# Design review of a minibinder against a mycobacterial DNA-binding protein

The target was a DNA-binding protein from Mycobacterium, or possibly one domain of it. Its site consisted mainly of β-strands and neighbouring loops.

Target sequence: MSDVEYKKPLPRPTETDQPHWEGLKRHQVLVQRCDDCQTWLWYPRQMCSNCTSFALSWTEVDPTGTIYSFTTQHHATGSKFDSELPYSVAVVELDAAPEVKLVGPVNNVTPEEIHIGQRVRGTFLDATPEVTFLHFEPTDTESDT

Starting binder, 63 residues: GREIEMEVESAEEMLEYIRLLERIVRERDSEEHRAMLEILKYVYWMNGGSSKVLKFHFPFPFQ

A model of the two together, with the target as the first chain:
């Protein structure tokens, strides 16, 4: 069990965001929600940004939503990506919690196809035995409007 | 639309854009600039950029 085969950077979870990363290993997307005011919170924190409560719960959300913003990289800034160009990274607004915007790569889409408002679903890349990343991909042909 | 078209050819250039966007986000509440900032930080990190070089400024809870 080694990250020798995975050549890209790995996250360093903190005490505060560790439950999110543990959830990803189970292929669950966990996001904080305040028990007192019901505000969804992202990025993980210790105190509610709306009502200052410390009563925050980790809640599973369906990782479906729409592309809020994206960029497509056509040039490598390091040699590790030459075979993966072009690639796209997006901020995705979740259906279940619109205040929550998650960021990650978008796979199975061409630069000509990717667009704002495009429907996507979360996918999971099991990069190492200890680390799973959240990626996205377009939904099927029913993803228009 | 909020399509972001950007050509960045080096890690140094990427960091320059990140710092500019951090200033813009600090000075005004713009969801578009916050989204662009998050994307660029992610890309910078993916390309081996050190998180110690980035001063993360998490968005305030403005919606």
């Amino acid at each position: 069990m080694s990250d020798v085969e995975y050549k890209k950077p790995l996250p360093r979870p903190t005490e505060t965001d560790q439950p999110h990363w543990e959830g990803l290993k189970r292929h669950q997307v966990l996001v904080q929600r305040c028990d007192d005011c019901q505000t969804w919170l992202w990025y993980p924190r210790q105190m509610c940004s709306n009502c200052t409560s410390f009563a925050l719960s980790w809640t599973e959300v369906d990782p479906t939503g729409t592309i809020y913003s994206f960029t497509t990289q056509h040039h490598a800034t390091g040699s590790k990506f030459d075979s993966e160009l072009p690639y796209s990274v997006a901020v995705v607004e979740l259906d279940a919690a619109p205040e929550v915007k998650l960021v990650g790569p978008v796979n199975n889409v061409t630069p000509e196809e990717i667009h704002i408002g495009q429907r996507v679903r979360g996918t999971f890349l099991d990069a190492t035995p200890e680390v799973t990343f959240l990626h996205f991909e377009p939904t099927d042909t029913e993803s228009d409007t | 639309g909020r399509e972001i078209e950007m050509e960045v050819e080096s890690a140094e250039e990427m960091l320059e854009y990140i710092r500019l966007l951090e200033r813009i986000v600090r000075e005004r509440d713009s969801e578009e600039h916050r989204a662009m900032l998050e994307i660029l930080k992610y890309v910078y990190w993916m390309n081996g950029g050190s998180s110690k070089v980035l001063k993360f400024h998490f968005p305030f809870p403005f919606q």

The binder's second helix initially lay across the site, touching target residues including Y68, V89 and P105. All structures, and all judgments of whether binding rose, fell or held, were computed rather than measured. Each variant carried substitutions in the current lead, the best binder at that point, and replaced it only if predicted to be better.

1. E32L and I39T changed a glutamate that grazed target Y68 and an isoleucine seated against target S69, F70, T71, V89 and V91. Grafting them onto the starting design loosened its predicted grip. No reliable pose emerged. Polar threonine may have suited this largely nonpolar patch poorly, though its effect was not isolated.

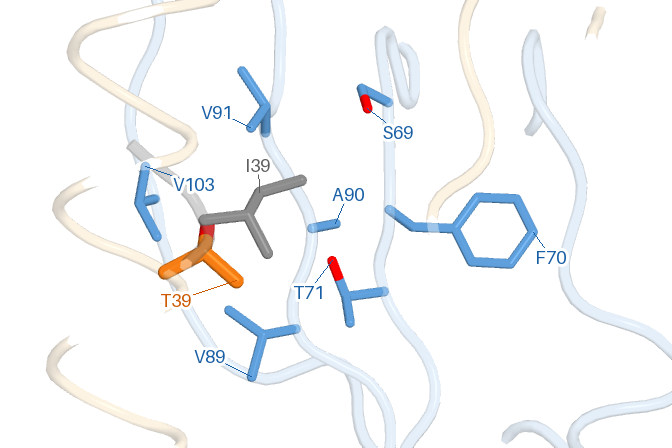
I39T beside target F70, T71, V89 and V91, with the old side chain gray, the new one orange and target residues blue. Each close-up shows one of several predicted models, with close polar atoms joined by dashes; the text follows the consensus of the predictions, so the two can differ.

2. E31Y and A35D replaced two helix residues resting on target Y68. They probably made no difference to modelled binding. Binder Y31 found no lasting partner, while D35 touched target Y68 and V91 and hydrogen-bonded to target S69, so gains and losses may have balanced.

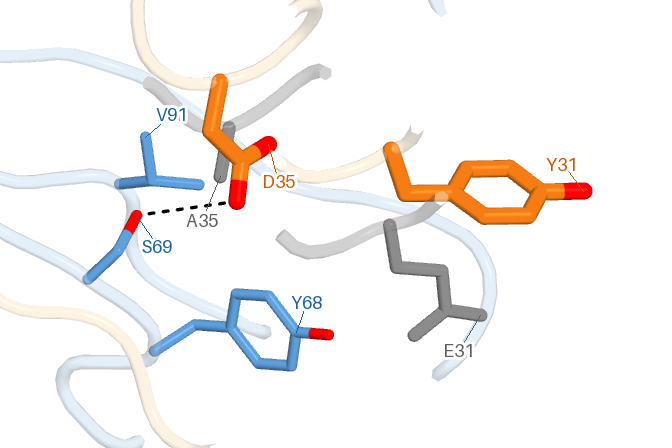
A35D and E31Y with target Y68, S69 and V91.

3. S10L altered a loop serine with no stable target contact, and E38A a glutamate that brushed target V91 and V103. The predicted outcome for engagement was a loss. The binder could not be placed with confidence, so contacts offered no explanation.

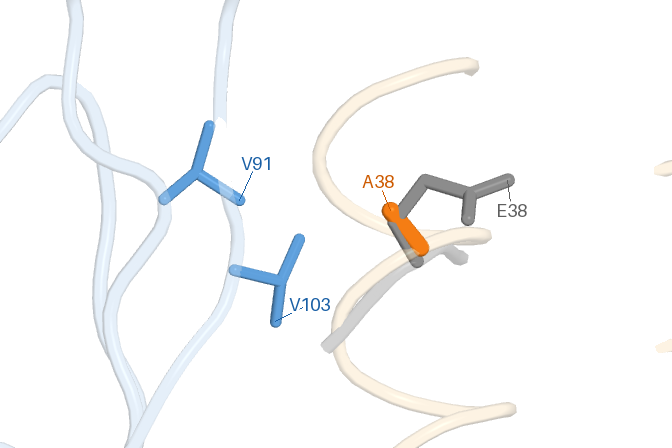
E38A with target V91 and V103.

4. M46F replaced a methionine lying against target Y87 and P105, and N47Y an asparagine that touched target F81 and hydrogen-bonded to target Y87. The model suggested higher affinity, and this variant became the current lead. Binder F46 met target F133, and binder Y47 lay against target Y87. On the binder's second strand, V53 gained a backbone hydrogen bond with target H74, which binder K55 now also touched. Aromatic packing plausibly helped, though neither substitution was tested alone.

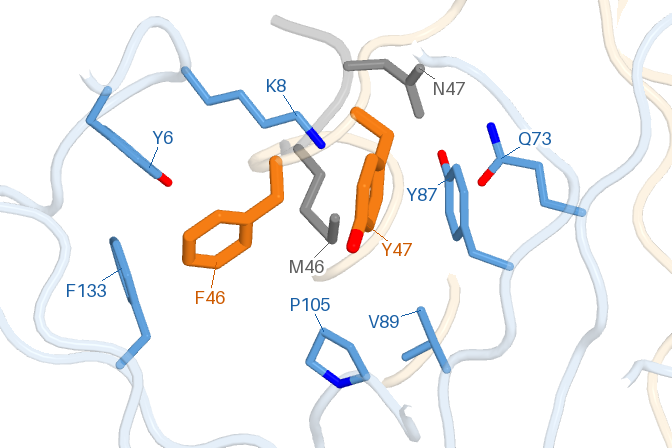
M46F and N47Y with target Y87, P105 and F133.

5. E31Y and A35R changed a glutamate now hydrogen-bonded to target Y68 and an alanine touching the same tyrosine. Adding them to the current lead weakened its computed hold. Both new residues reached target K101, while binder I39 lost target V89. Placing arginine beside lysine while removing an acid may have caused charge repulsion.

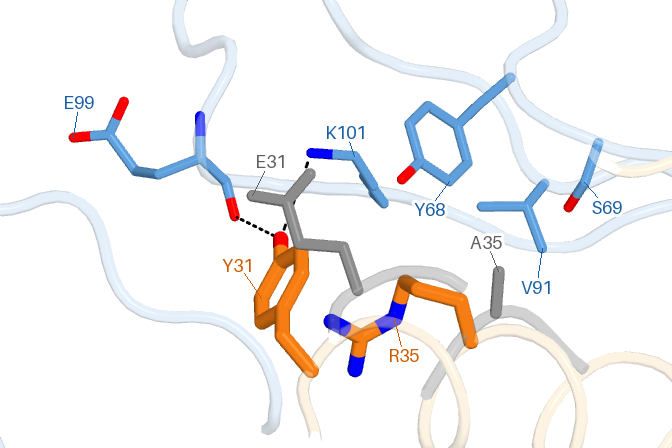
A35R and E31Y with target Y68 and K101.

6. E31Y, at the glutamate bonded to target Y68, was paired with W45G, which removed a ring lying on target P9, L10 and P11. The pair probably impaired modelled binding. Binder Y31 still touched target Y68, but G45 made no consistent contact, and the binder's strand lost backbone bonds to target T72 and H74. Glycine may have both sacrificed packing and destabilized the helix.

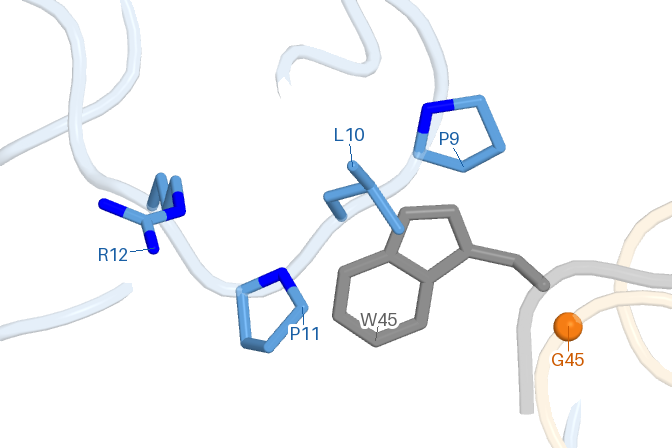
W45G with target P9, L10 and P11.

7. K55R and H57Y changed strand residues whose side chains touched target H74 and target F70 and I116, respectively. The computed result was essentially no change in engagement. Backbone pairing survived, and binder R55 added a hydrogen bond to target H74, perhaps offset by position 57 losing target I116.

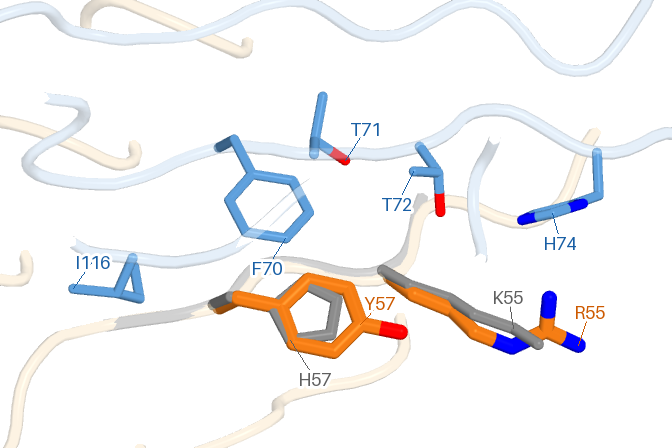
K55R and H57Y with target F70, H74 and I116.

8. E31K reversed the charge of the residue bonded to target Y68, and F56M replaced a ring resting on target T71. The model put affinity lower than before. Both new side chains only skimmed the target, and binder I39 and V43 lost target V89, suggesting a less well seated helix.

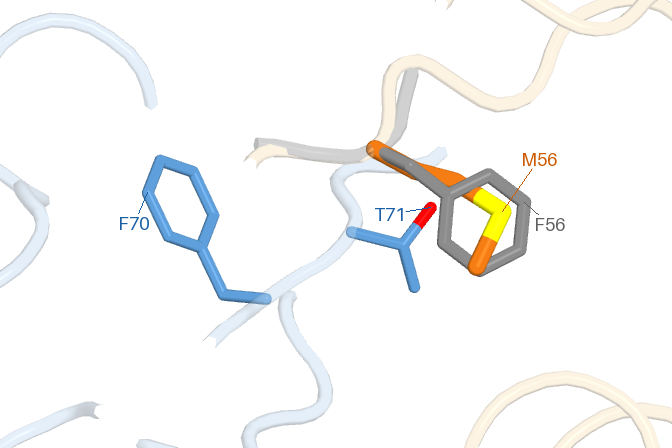
F56M with target F70 and T71.

9. Y47M replaced the tyrosine against target Y87, and P59L a loop proline touching target Y68 and I116. Introducing them loosened the predicted grip. The pose shifted, with binder M47 meeting target L85 and binder L59 meeting target F70 and I116. Binder F46 lost target F133 and V53 its backbone bond to target H74, which may have outweighed new contacts near the binder's tail.

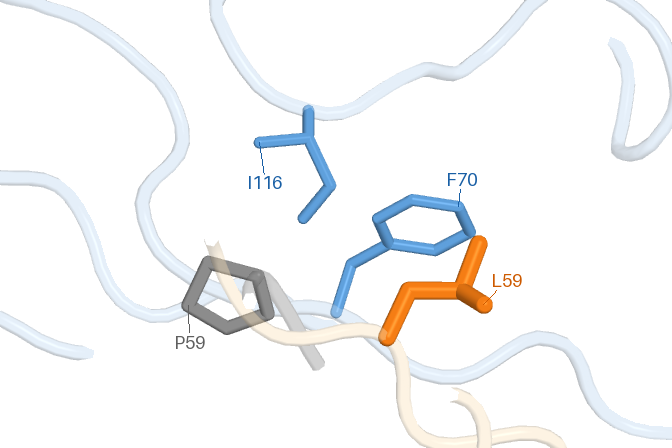
P59L with target F70 and I116, the old binder laid onto the new pose.

10. I39L reshaped the side chain on the patch around target V89 and V91, and K55R replaced the lysine against target H74. Predicted binding was probably unaffected. Binder L39 traded target T71 for A90, and binder R55 kept the lysine's contacts. The patch appeared to tolerate another branched hydrocarbon.

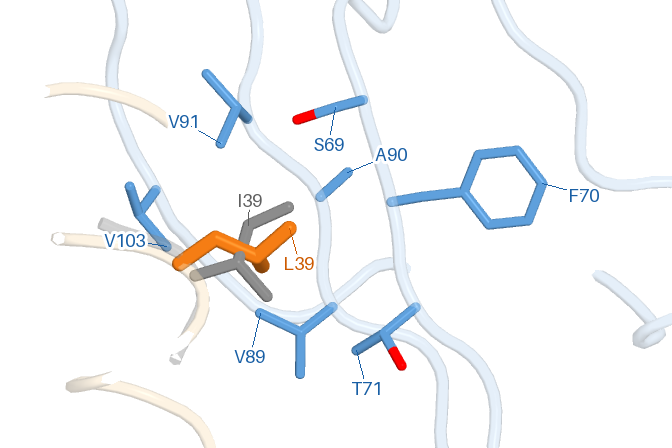
I39L with target T71, V89, A90 and V91.

11. Y42T shrank a residue covering target V89, V103, G104 and P105, while K55R again replaced the lysine against target H74. The expected outcome for engagement was an improvement, and both were carried forward. Binder T42 kept all four contacts, R55 hydrogen-bonded to target H74, and binder F46 gained target P105 and a backbone bond to target K8. Since earlier K55R variants were neutral, threonine may have helped by letting the helix settle, though it was not isolated.

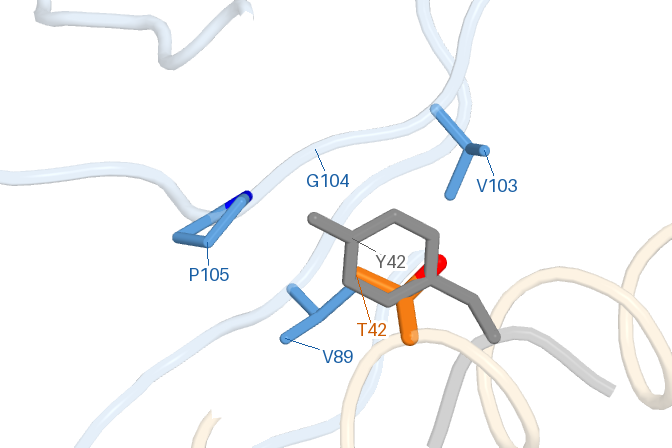
Y42T with target V89, V103, G104 and P105.

12. F46Y added a hydroxyl to the ring against target P105, F133 and H135, and V53A trimmed a valine touching target H74 and A76. The model suggested far lower affinity. Binder Y46 kept its packing and hydrogen-bonded to target H135, but the backbone bonds from position 46 to target K8 and from 53 to target H74 disappeared. Either substitution could have been responsible.

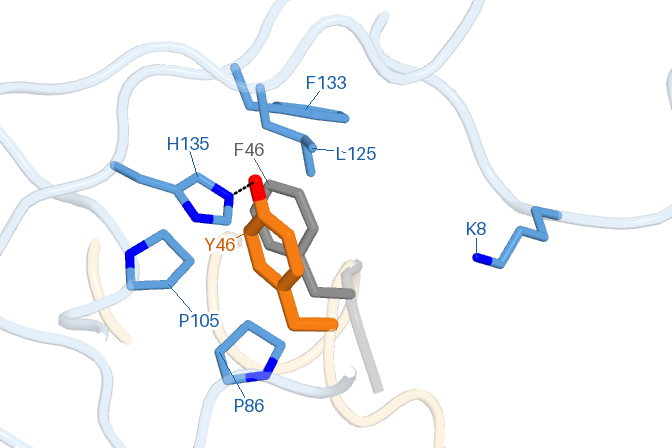
F46Y with target K8, P105, F133 and H135.

13. F46L replaced that same ring, and K52Y a lysine that touched target Q73 and hydrogen-bonded to target Y87. Together they greatly weakened the current lead's predicted hold. Binder L46 retained only target P105, and binder Y52 only target Q73. Lost aromatic packing and lost hydrogen bonds were both plausible causes.

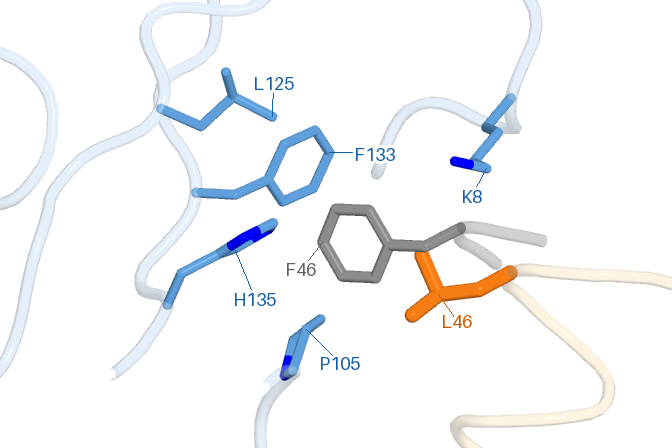
F46L with target K8, P105, F133 and H135.

14. W45R replaced a tryptophan spanning target P9, L10, P11, W21 and F133, and F58M a phenylalanine against target S69. The pair probably improved modelled binding, and the variant became the current lead. Binder R45 touched only target F133, while M58 stayed on target S69. The contacts did not explain the gain.

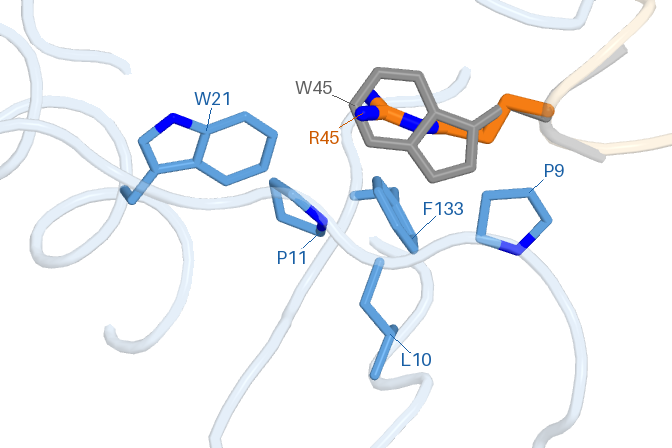
W45R with target P9, L10, P11, W21 and F133.

15. A35I enlarged the alanine against target Y68, and I39M replaced the isoleucine on the patch around target V89 and V91. The computed effect on engagement was a loss. Both positions kept their partners, but binder E31 lost a salt bridge to target K101 and binder R34 left target Y43. The bulkier or longer side chains may have nudged the helix.

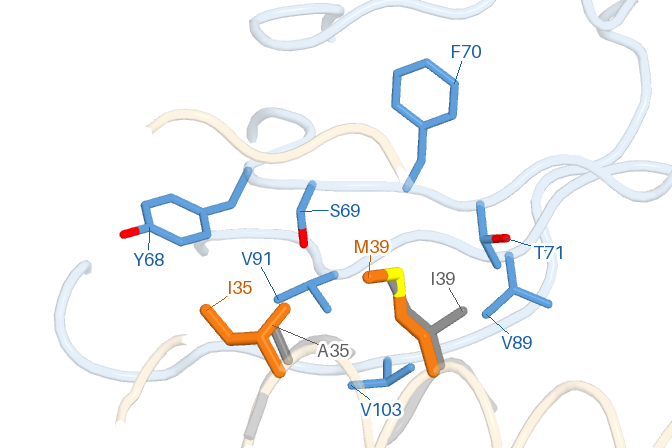
I39M and A35I with target Y68, F70, V89 and V91.

16. R55K and M58F restored two starting residues, replacing the arginine bonded to target H74 and the methionine on target S69. The model indicated lower affinity. Packing and backbone pairing persisted, but the side-chain bond to target H74 vanished, as did one from binder E38 to target Y43. Those bonds may have mattered, although the two reversions were not separated.

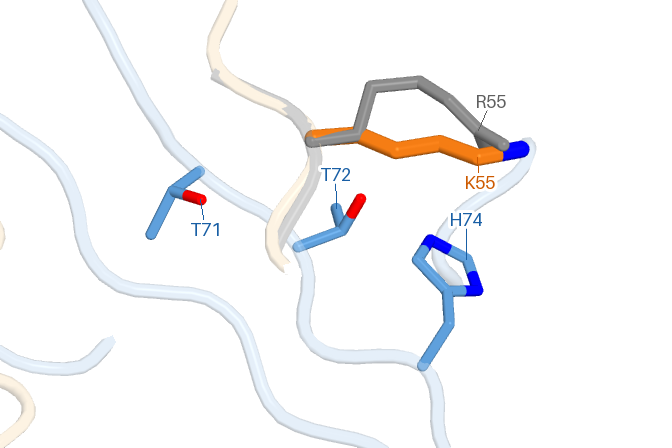
R55K with target T71, T72 and H74.

Variant 14 was the best overall, carrying Y42T, W45R, M46F, N47Y, K55R and F58M. It was predicted to bind far better than the start, with a confidently modelled interface.

Final binder: GREIEMEVESAEEMLEYIRLLERIVRERDSEEHRAMLEILKTVYRFYGGSSKVLRFHMPFPFQ

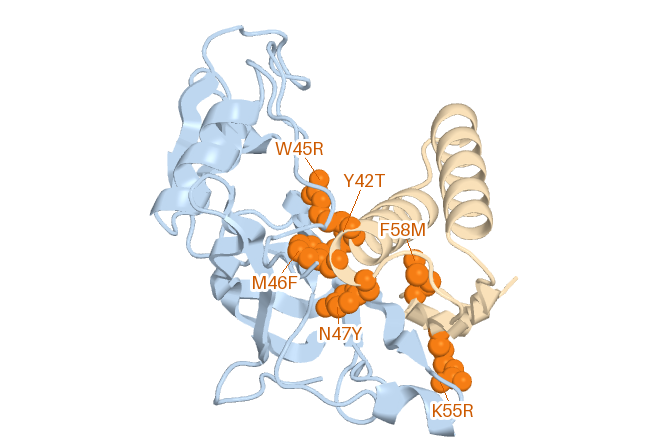
The final complex, target pale blue and binder pale orange, with side chains that differ from the start as orange spheres.

The predictions favored a helix packed across the target's sheet, beside a strand pairing with the backbone of target F70, T72 and H74. On the helix, they favored isoleucine or leucine at 39 and compact threonine at 42 for the patch around target V89. Phenylalanine at 46 and tyrosine at 47 suited target F133 and Y87. Binder E31 and E38 supplied polar links to target K101 and Y43, position 35 accepted alanine or aspartate, and arginine could replace tryptophan at 45. The preferred binder strand had valine at 53, arginine at 55 bonding to target H74, phenylalanine at 56 and methionine at 58.

The predictions disfavored binders with bulky residues at 35, threonine or methionine at 39, or glycine at 45, and above all those changing F46 together with K52 or V53. Because substitutions always came in pairs, these single-position preferences remained inferences.